Engineer: What surface does the binder cover on this target, a DUF6452 family protein from Flavicella?

Analyst: A stretch of beta strands and their neighboring loops, with a mix of aromatic, aliphatic and charged side chains. Every structure and outcome here is a computed prediction, and none comes from an assay.

Engineer: The target sequence is: MKKIFLVFTTLLYLLTSCEDDDFCDDPTTPRLIIEFYDKEDPTTRKQVPIYAWADQKDSIYQLVLTDSILLPLNTQSTSTKYKLSTTNDVETLDLTYTTSDVFISEGCGYIAHFNDFGANLEPIIDPELESWIDRIEVNVTKIENETETHIKVYH

The starting design, a 63-residue minibinder, is: QPRRLTREERRRERQILQRMKQDIQRELERLGGYPENPADQQKLIRMWEQYRRRLEDFLRRYQ

That is our first reference. Edits always name binder residues. What's the predicted binding verdict on Y62K, in helix 2?

Analyst: The starting design has no dependable placement on the target, so Y62 has no known partners. The prediction is indifferent: no real change. K62 lies against target D126 and forms a salt bridge with it, which apparently adds little. The reference stays.

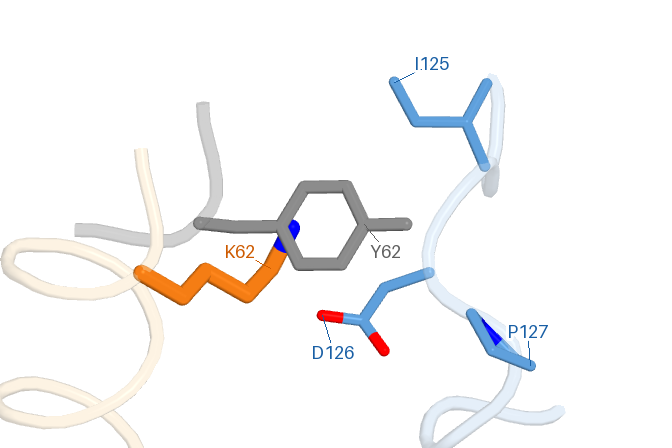
Y62K near target I125, D126 and P127, with the old side chain gray, the new one orange and target residues blue. Only one of the repeated predictions is pictured each time, with dashes for its possible hydrogen bonds; only those that persist from model to model count as bonds in the text.

Engineer: Does R60Y, also in helix 2, impair predicted binding?

Analyst: R60 likewise has no contacts to go on. No; predicted binding is about the same. Y60 finds no consistent partner on the target, so its ring probably has nothing to offer. The edit is dropped.

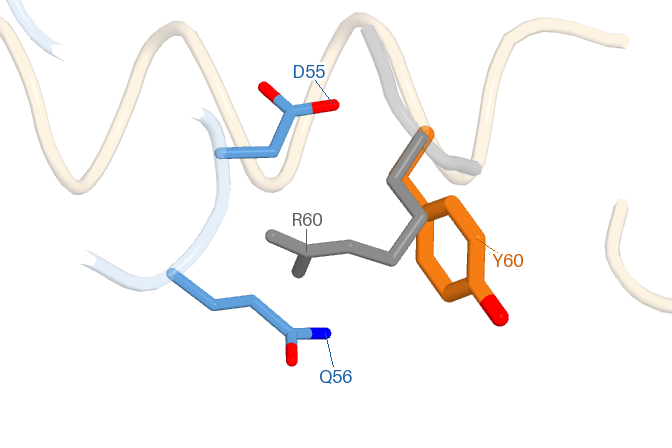
R60Y with target D55 and Q56.

Engineer: Is R52K, in the same helix, a predicted upgrade or downgrade?

Analyst: R52's partners are unknown too. Neither; a sideways move in the prediction. The edit preserves the positive charge and the binder's placement remains uncertain, so we learn little about this position. We keep R52.

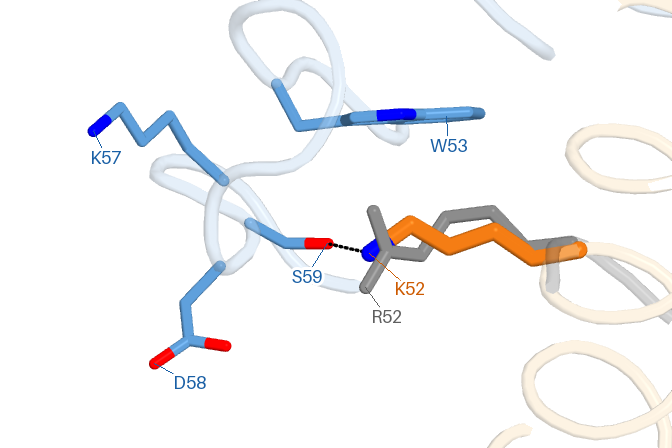
R52K with target W53, K57, D58 and S59.

Engineer: Does R7E+W48N, an edit in each helix, lose or gain predicted affinity?

Analyst: Neither old residue has established contacts. It gains predicted affinity, and the binder now takes a defined position. N48 rests against target Y51 and hydrogen-bonds to the backbone of target T87, while E7 has no lasting contact. A compact amide may fit where tryptophan cannot, but the edits arrive together, so neither can claim the credit. Both enter the reference.

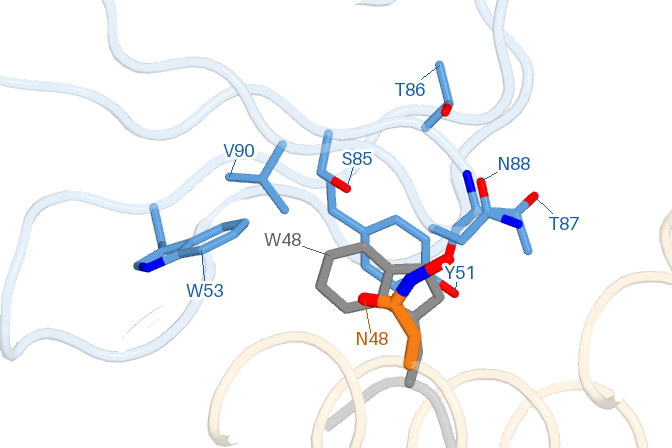
W48N among target Y51, W53, S85, T86, T87, N88 and V90.

Engineer: What's the verdict on E56D, in helix 2?

Analyst: E56 forms a salt bridge with target K83. Very unfavorable: predicted binding is far weaker, and the binder can no longer be placed reliably. Aspartate has the same charge but one methylene less, so it may fall short of K83 in this arrangement. The reference stands.

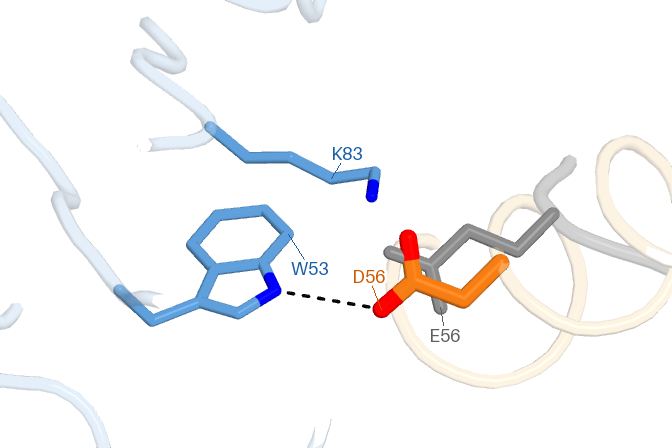
E56D with target W53 and K83.

Engineer: Does L44M, in helix 2, impair binding?

Analyst: L44 sits against target L63. Yes, predicted binding is impaired. M44 still meets L63 and binder E56 picks up target W53, but binder Q41 loses L63. The longer, more flexible methionine may disturb the fit around that leucine. We keep L44.

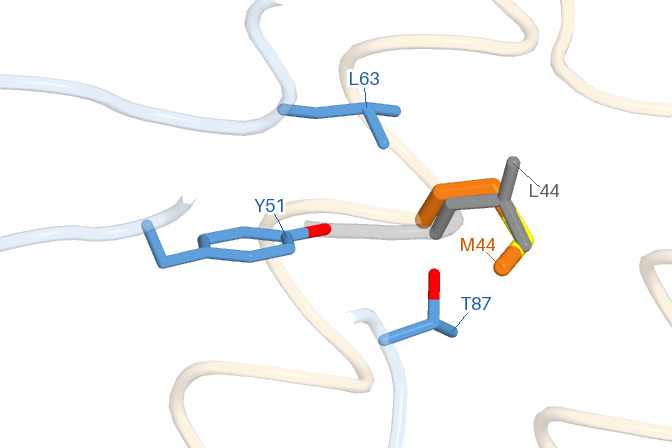
L44M with target Y51, L63 and T87.

Engineer: Is N48L an upgrade or a downgrade?

Analyst: N48 touches target Y51 and hydrogen-bonds to the target's T87 backbone. A large predicted downgrade, with no trustworthy pose left. Leucine is close to asparagine in size but its side chain cannot hydrogen-bond, which suggests that this spot needs a polar group. N48 stays.

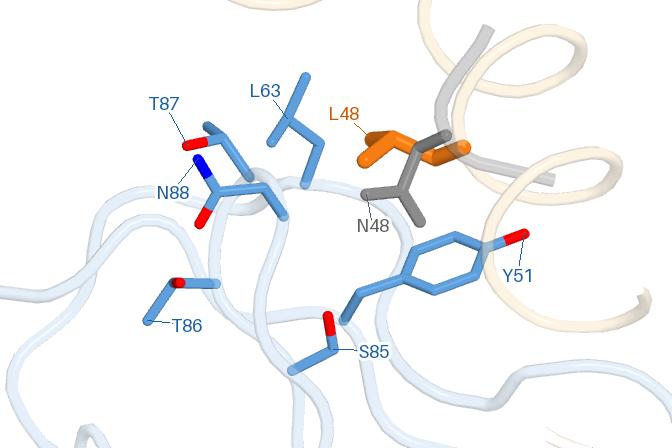
N48L among target Y51, L63, S85, T86, T87 and N88.

Engineer: Does L28H, in helix 1, lose or gain affinity?

Analyst: L28 leans on target T87. It gains predicted affinity. H28 touches target L63 instead, while binder R14 stops packing against target D126 and binder Q41 leaves L63. A partly polar ring may suit this mixed surface, though the contacts don't explain the gain. H28 joins the reference.

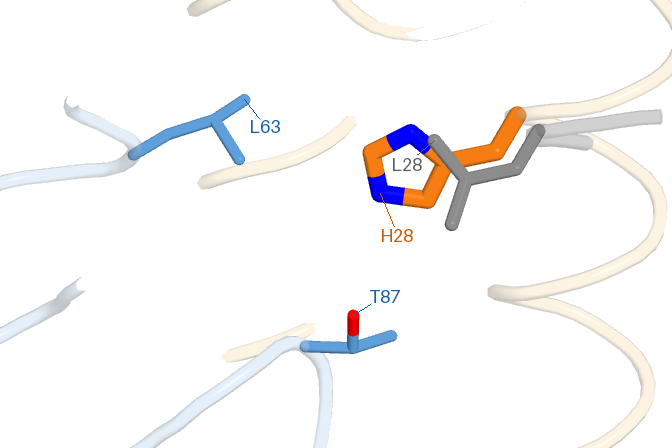
L28H with target L63 and T87.

Engineer: What's the verdict on L59F, in helix 2?

Analyst: L59 only grazes target I125 and L129. Unfavorable: weaker predicted binding. F59 settles against L129, binder Y34 reaches target L63 and L65, and Q41 regains L63. However, binder F58 and Y62 lose target D126, and R52 loses target V90. The bulkier ring may shift the helix at a net cost. We keep L59.

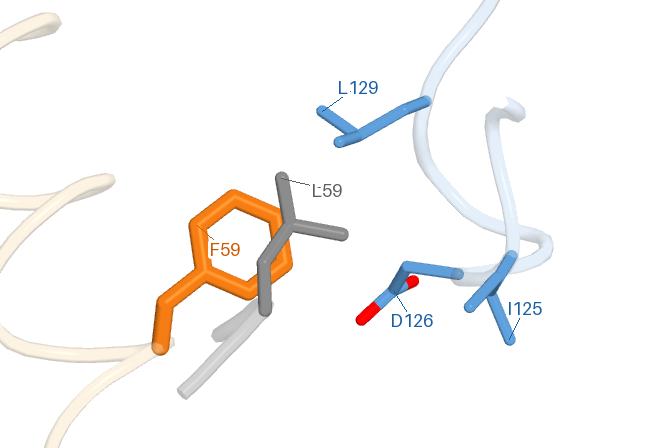
L59F with target I125, D126 and L129.

Engineer: Does F58M, next door, impair binding?

Analyst: F58 lies against target D126 and L129. No; predicted binding is left intact. M58 merely brushes target D126 and E128. Binder Y34 and Q41 gain contacts around target L63, while binder R14 loses its salt bridge to D126, R52 loses target V90 and Y62 loses target I125. These changes may cancel out. The reference is unchanged.

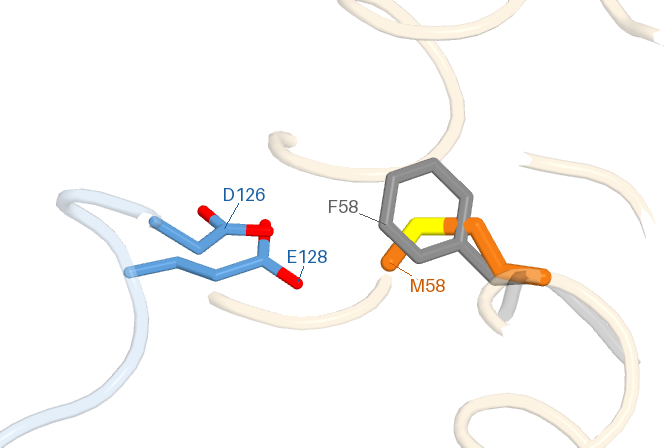
F58M with target D126 and E128, the old binder laid onto the new pose.

Engineer: Is N48H an upgrade or a downgrade?

Analyst: N48 still has target Y51 and its hydrogen bond to the T87 backbone. A predicted upgrade. H48 contacts both Y51 and W53 of the target and hydrogen-bonds to its S85. Binder Y34 gains target L65 and a hydrogen bond to the L63 backbone, and Q41 regains L63, though R52 loses V90. Imidazole probably works because it offers a small aromatic face while staying polar. This candidate becomes the reference.

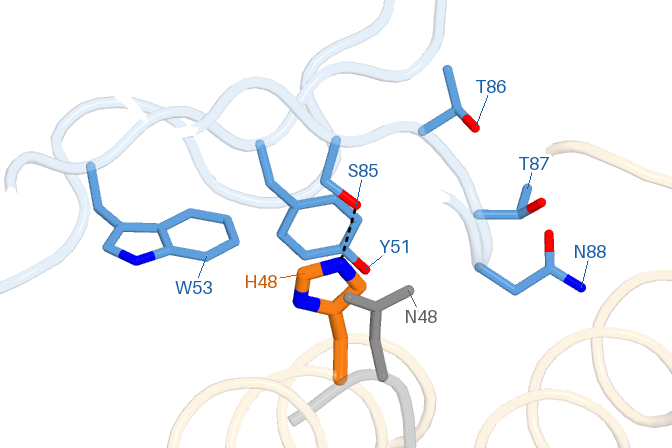
N48H among target Y51, W53, S85, T86, T87 and N88.

Engineer: On this reference, does E56D lose or gain affinity?

Analyst: E56 now hydrogen-bonds to target W53 and sits near the like charge of target D55. The candidate gains predicted affinity. D56 retains both features and adds packing and a salt bridge with target K83. The same edit did badly before H28 and H48 arrived, so they may have reseated the helix enough for the shorter acid to fit. D56 is carried forward.

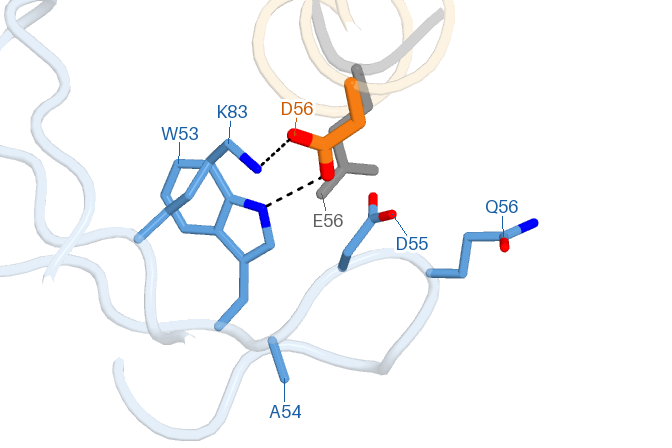
E56D with target W53, A54, D55, Q56 and K83.

Engineer: What's the verdict on H48L?

Analyst: H48 contacts target Y51 and W53 and hydrogen-bonds to target S85. Very unfavorable: predicted binding is far weaker, and the pose becomes uncertain. Leucine has now fared badly in place of both asparagine and histidine, supporting the idea that hydrophobic contact alone is insufficient here. H48 stays.

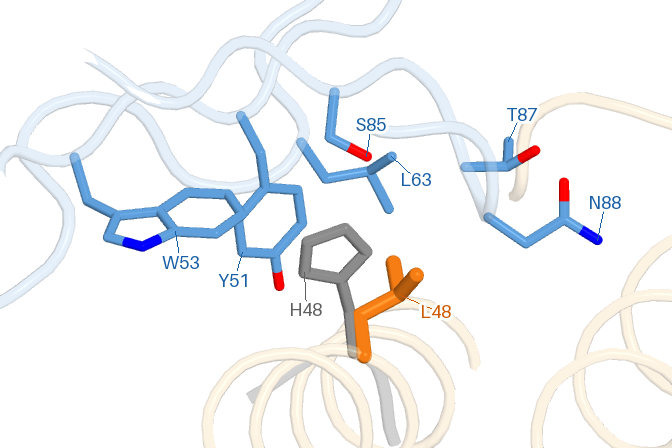
H48L among target Y51, W53, L63, S85, T87 and N88.

Engineer: Does L44T impair binding?

Analyst: L44 still rests on target L63. No; predicted binding holds about level. T44 keeps that contact, binder P35 also reaches L63, and binder E49 hydrogen-bonds to target Q62. Set beside methionine, this suggests that a short, branched side chain fits more readily than a long one. The reference keeps L44.

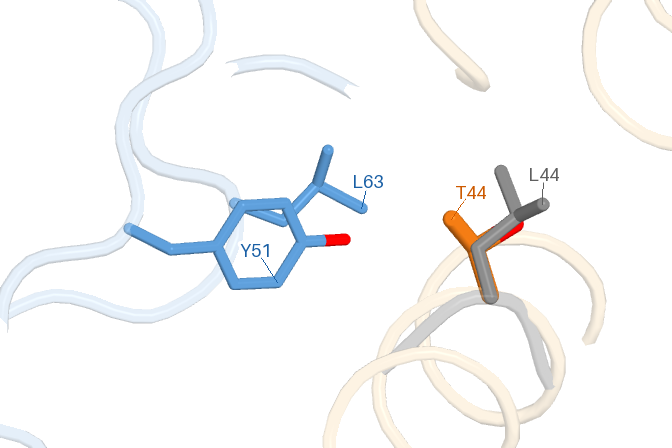
L44T with target Y51 and L63.

Engineer: Is E49A, in helix 2, an upgrade or a downgrade?

Analyst: E49 makes only glancing contact with target S59 and Q62. A predicted downgrade. A49 has no regular partner, and binder I24 loses target T87, although binder Q25 gains a hydrogen bond to target N88. Glutamate's loose polar contacts may help position the binder, but they are too faint to explain the loss well. E49 stays.

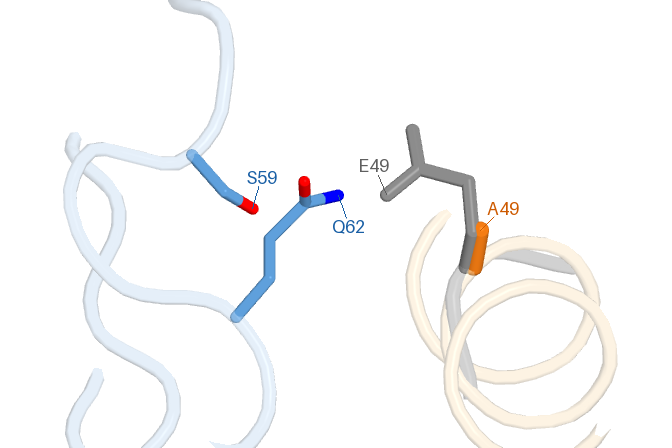
E49A with target S59 and Q62.

Engineer: Does K21E+H28L, both in helix 1, lose or gain affinity?

Analyst: K21 lies against target N88 and hydrogen-bonds to it through its own backbone. It also forms a salt bridge with target D89 and a hydrogen bond to the target's E128 backbone. H28 by now rests on target T87. The candidate loses a great deal of predicted affinity. E21 retains only the packing against N88, while L28 still touches T87. New contacts from binder R14, F58 and Y62 around target I125 and D126 don't compensate. Reversing the charge beside an acidic patch is a plausible cause, but H28L also undoes an earlier gain, so the blame can't be divided. Neither edit is kept.

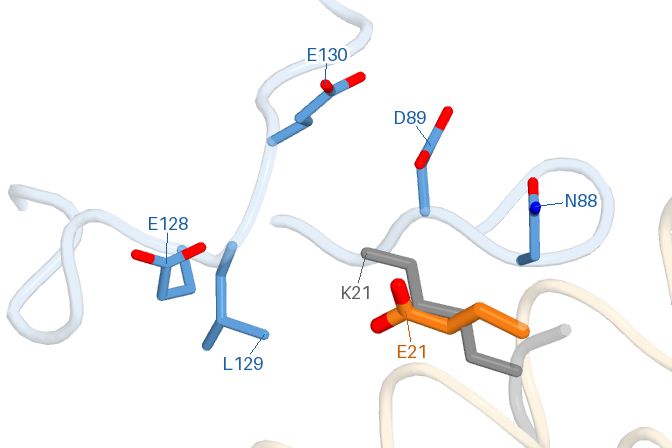
K21E with target N88, D89, E128, L129 and E130.

Engineer: What's the verdict on Q18N, in helix 1?

Analyst: Q18 just skims target E128. Indifferent: no real change in predicted binding. N18 skims it too, so amide length seems unimportant at this edge of the interface. The reference stays.

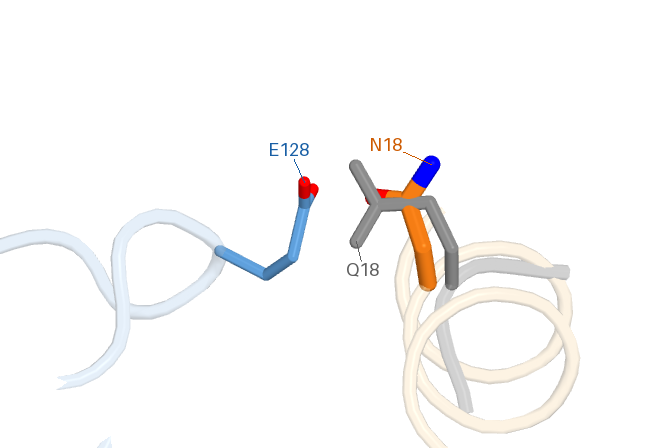
Q18N with target E128.

Engineer: Does Q25S, further along that helix, impair binding?

Analyst: Q25 is in faint contact with target T87 and N88. No; predicted binding is left intact. S25 hydrogen-bonds to N88, while binder D56 stops packing against target K83. The new bond may be worth little, or be offset by that loss. We keep Q25.

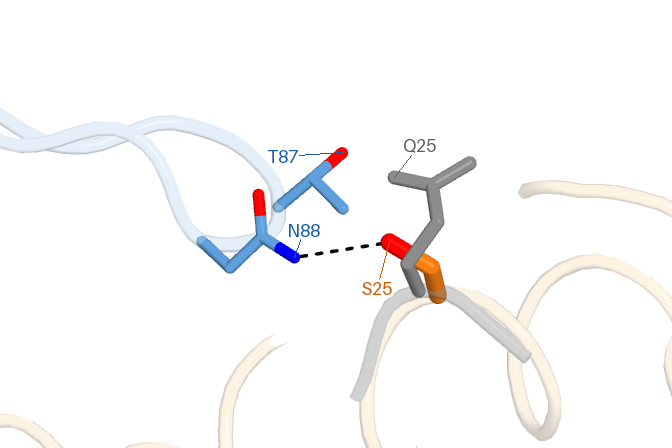
Q25S with target T87 and N88.

Engineer: Is H48Y an upgrade or a downgrade?

Analyst: H48 has its contacts with target Y51 and W53 and its hydrogen bond to S85. A large predicted downgrade. Y48 keeps all of those and adds target T87, and binder E49 hydrogen-bonds to target S59 and Q62. But binder I24 loses target T87 and N88. The larger ring may push helix 1 off that loop, which would also fit the uncertain pose with the original tryptophan. H48 stays.

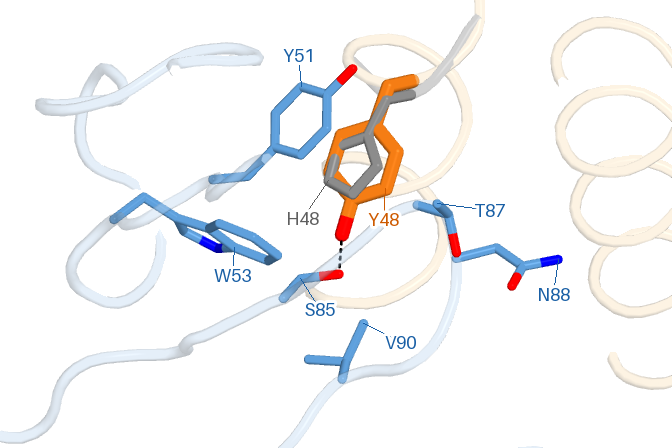
H48Y among target Y51, W53, S85, T87, N88 and V90.

Engineer: Which design comes out best overall?

Analyst: The one carrying R7E+L28H+W48H+E56D relative to the start. It is predicted to bind far better, with a confidently modelled interface.

Its sequence is: QPRRLTEEERRRERQILQRMKQDIQREHERLGGYPENPADQQKLIRMHEQYRRRLDDFLRRYQ

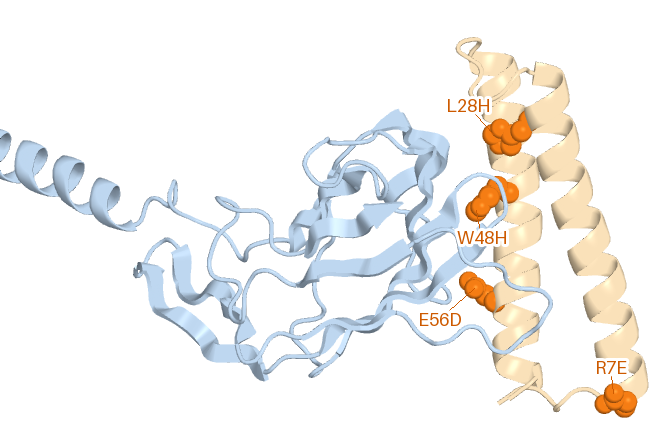
The final complex, with the target pale blue, the binder pale orange and the side chains that differ from the start as orange spheres.

Engineer: So what does this target want from a binder?

Analyst: Above all, the predictions favor a compact, hydrogen-bonding side chain at binder position 48, against target Y51, W53 and S85. Histidine does best, ahead of asparagine. They also favor an acid at 56 facing target K83 and W53, with aspartate preferred once H28 and H48 are present. Histidine beats leucine at 28, near target T87.

In the model, binder K21, R14 and R53 pair with target D89, D126 and D58, which argues for positive charges there, though none is tested alone. Binder Y34, Q41, L44 and I45 gather around target L63, with leucine or threonine acceptable at 44. Binder R52 meets target W53, K57 and S59, L55 covers target V90 and L129, and I24 rests on target T87 and N88. Positions 18, 25 and 58 tolerate the substitutions tried.

The predictions argue against leucine or a large ring at 48, methionine at 44, phenylalanine at 59, alanine at 49, and an acid at 21 combined with leucine at 28.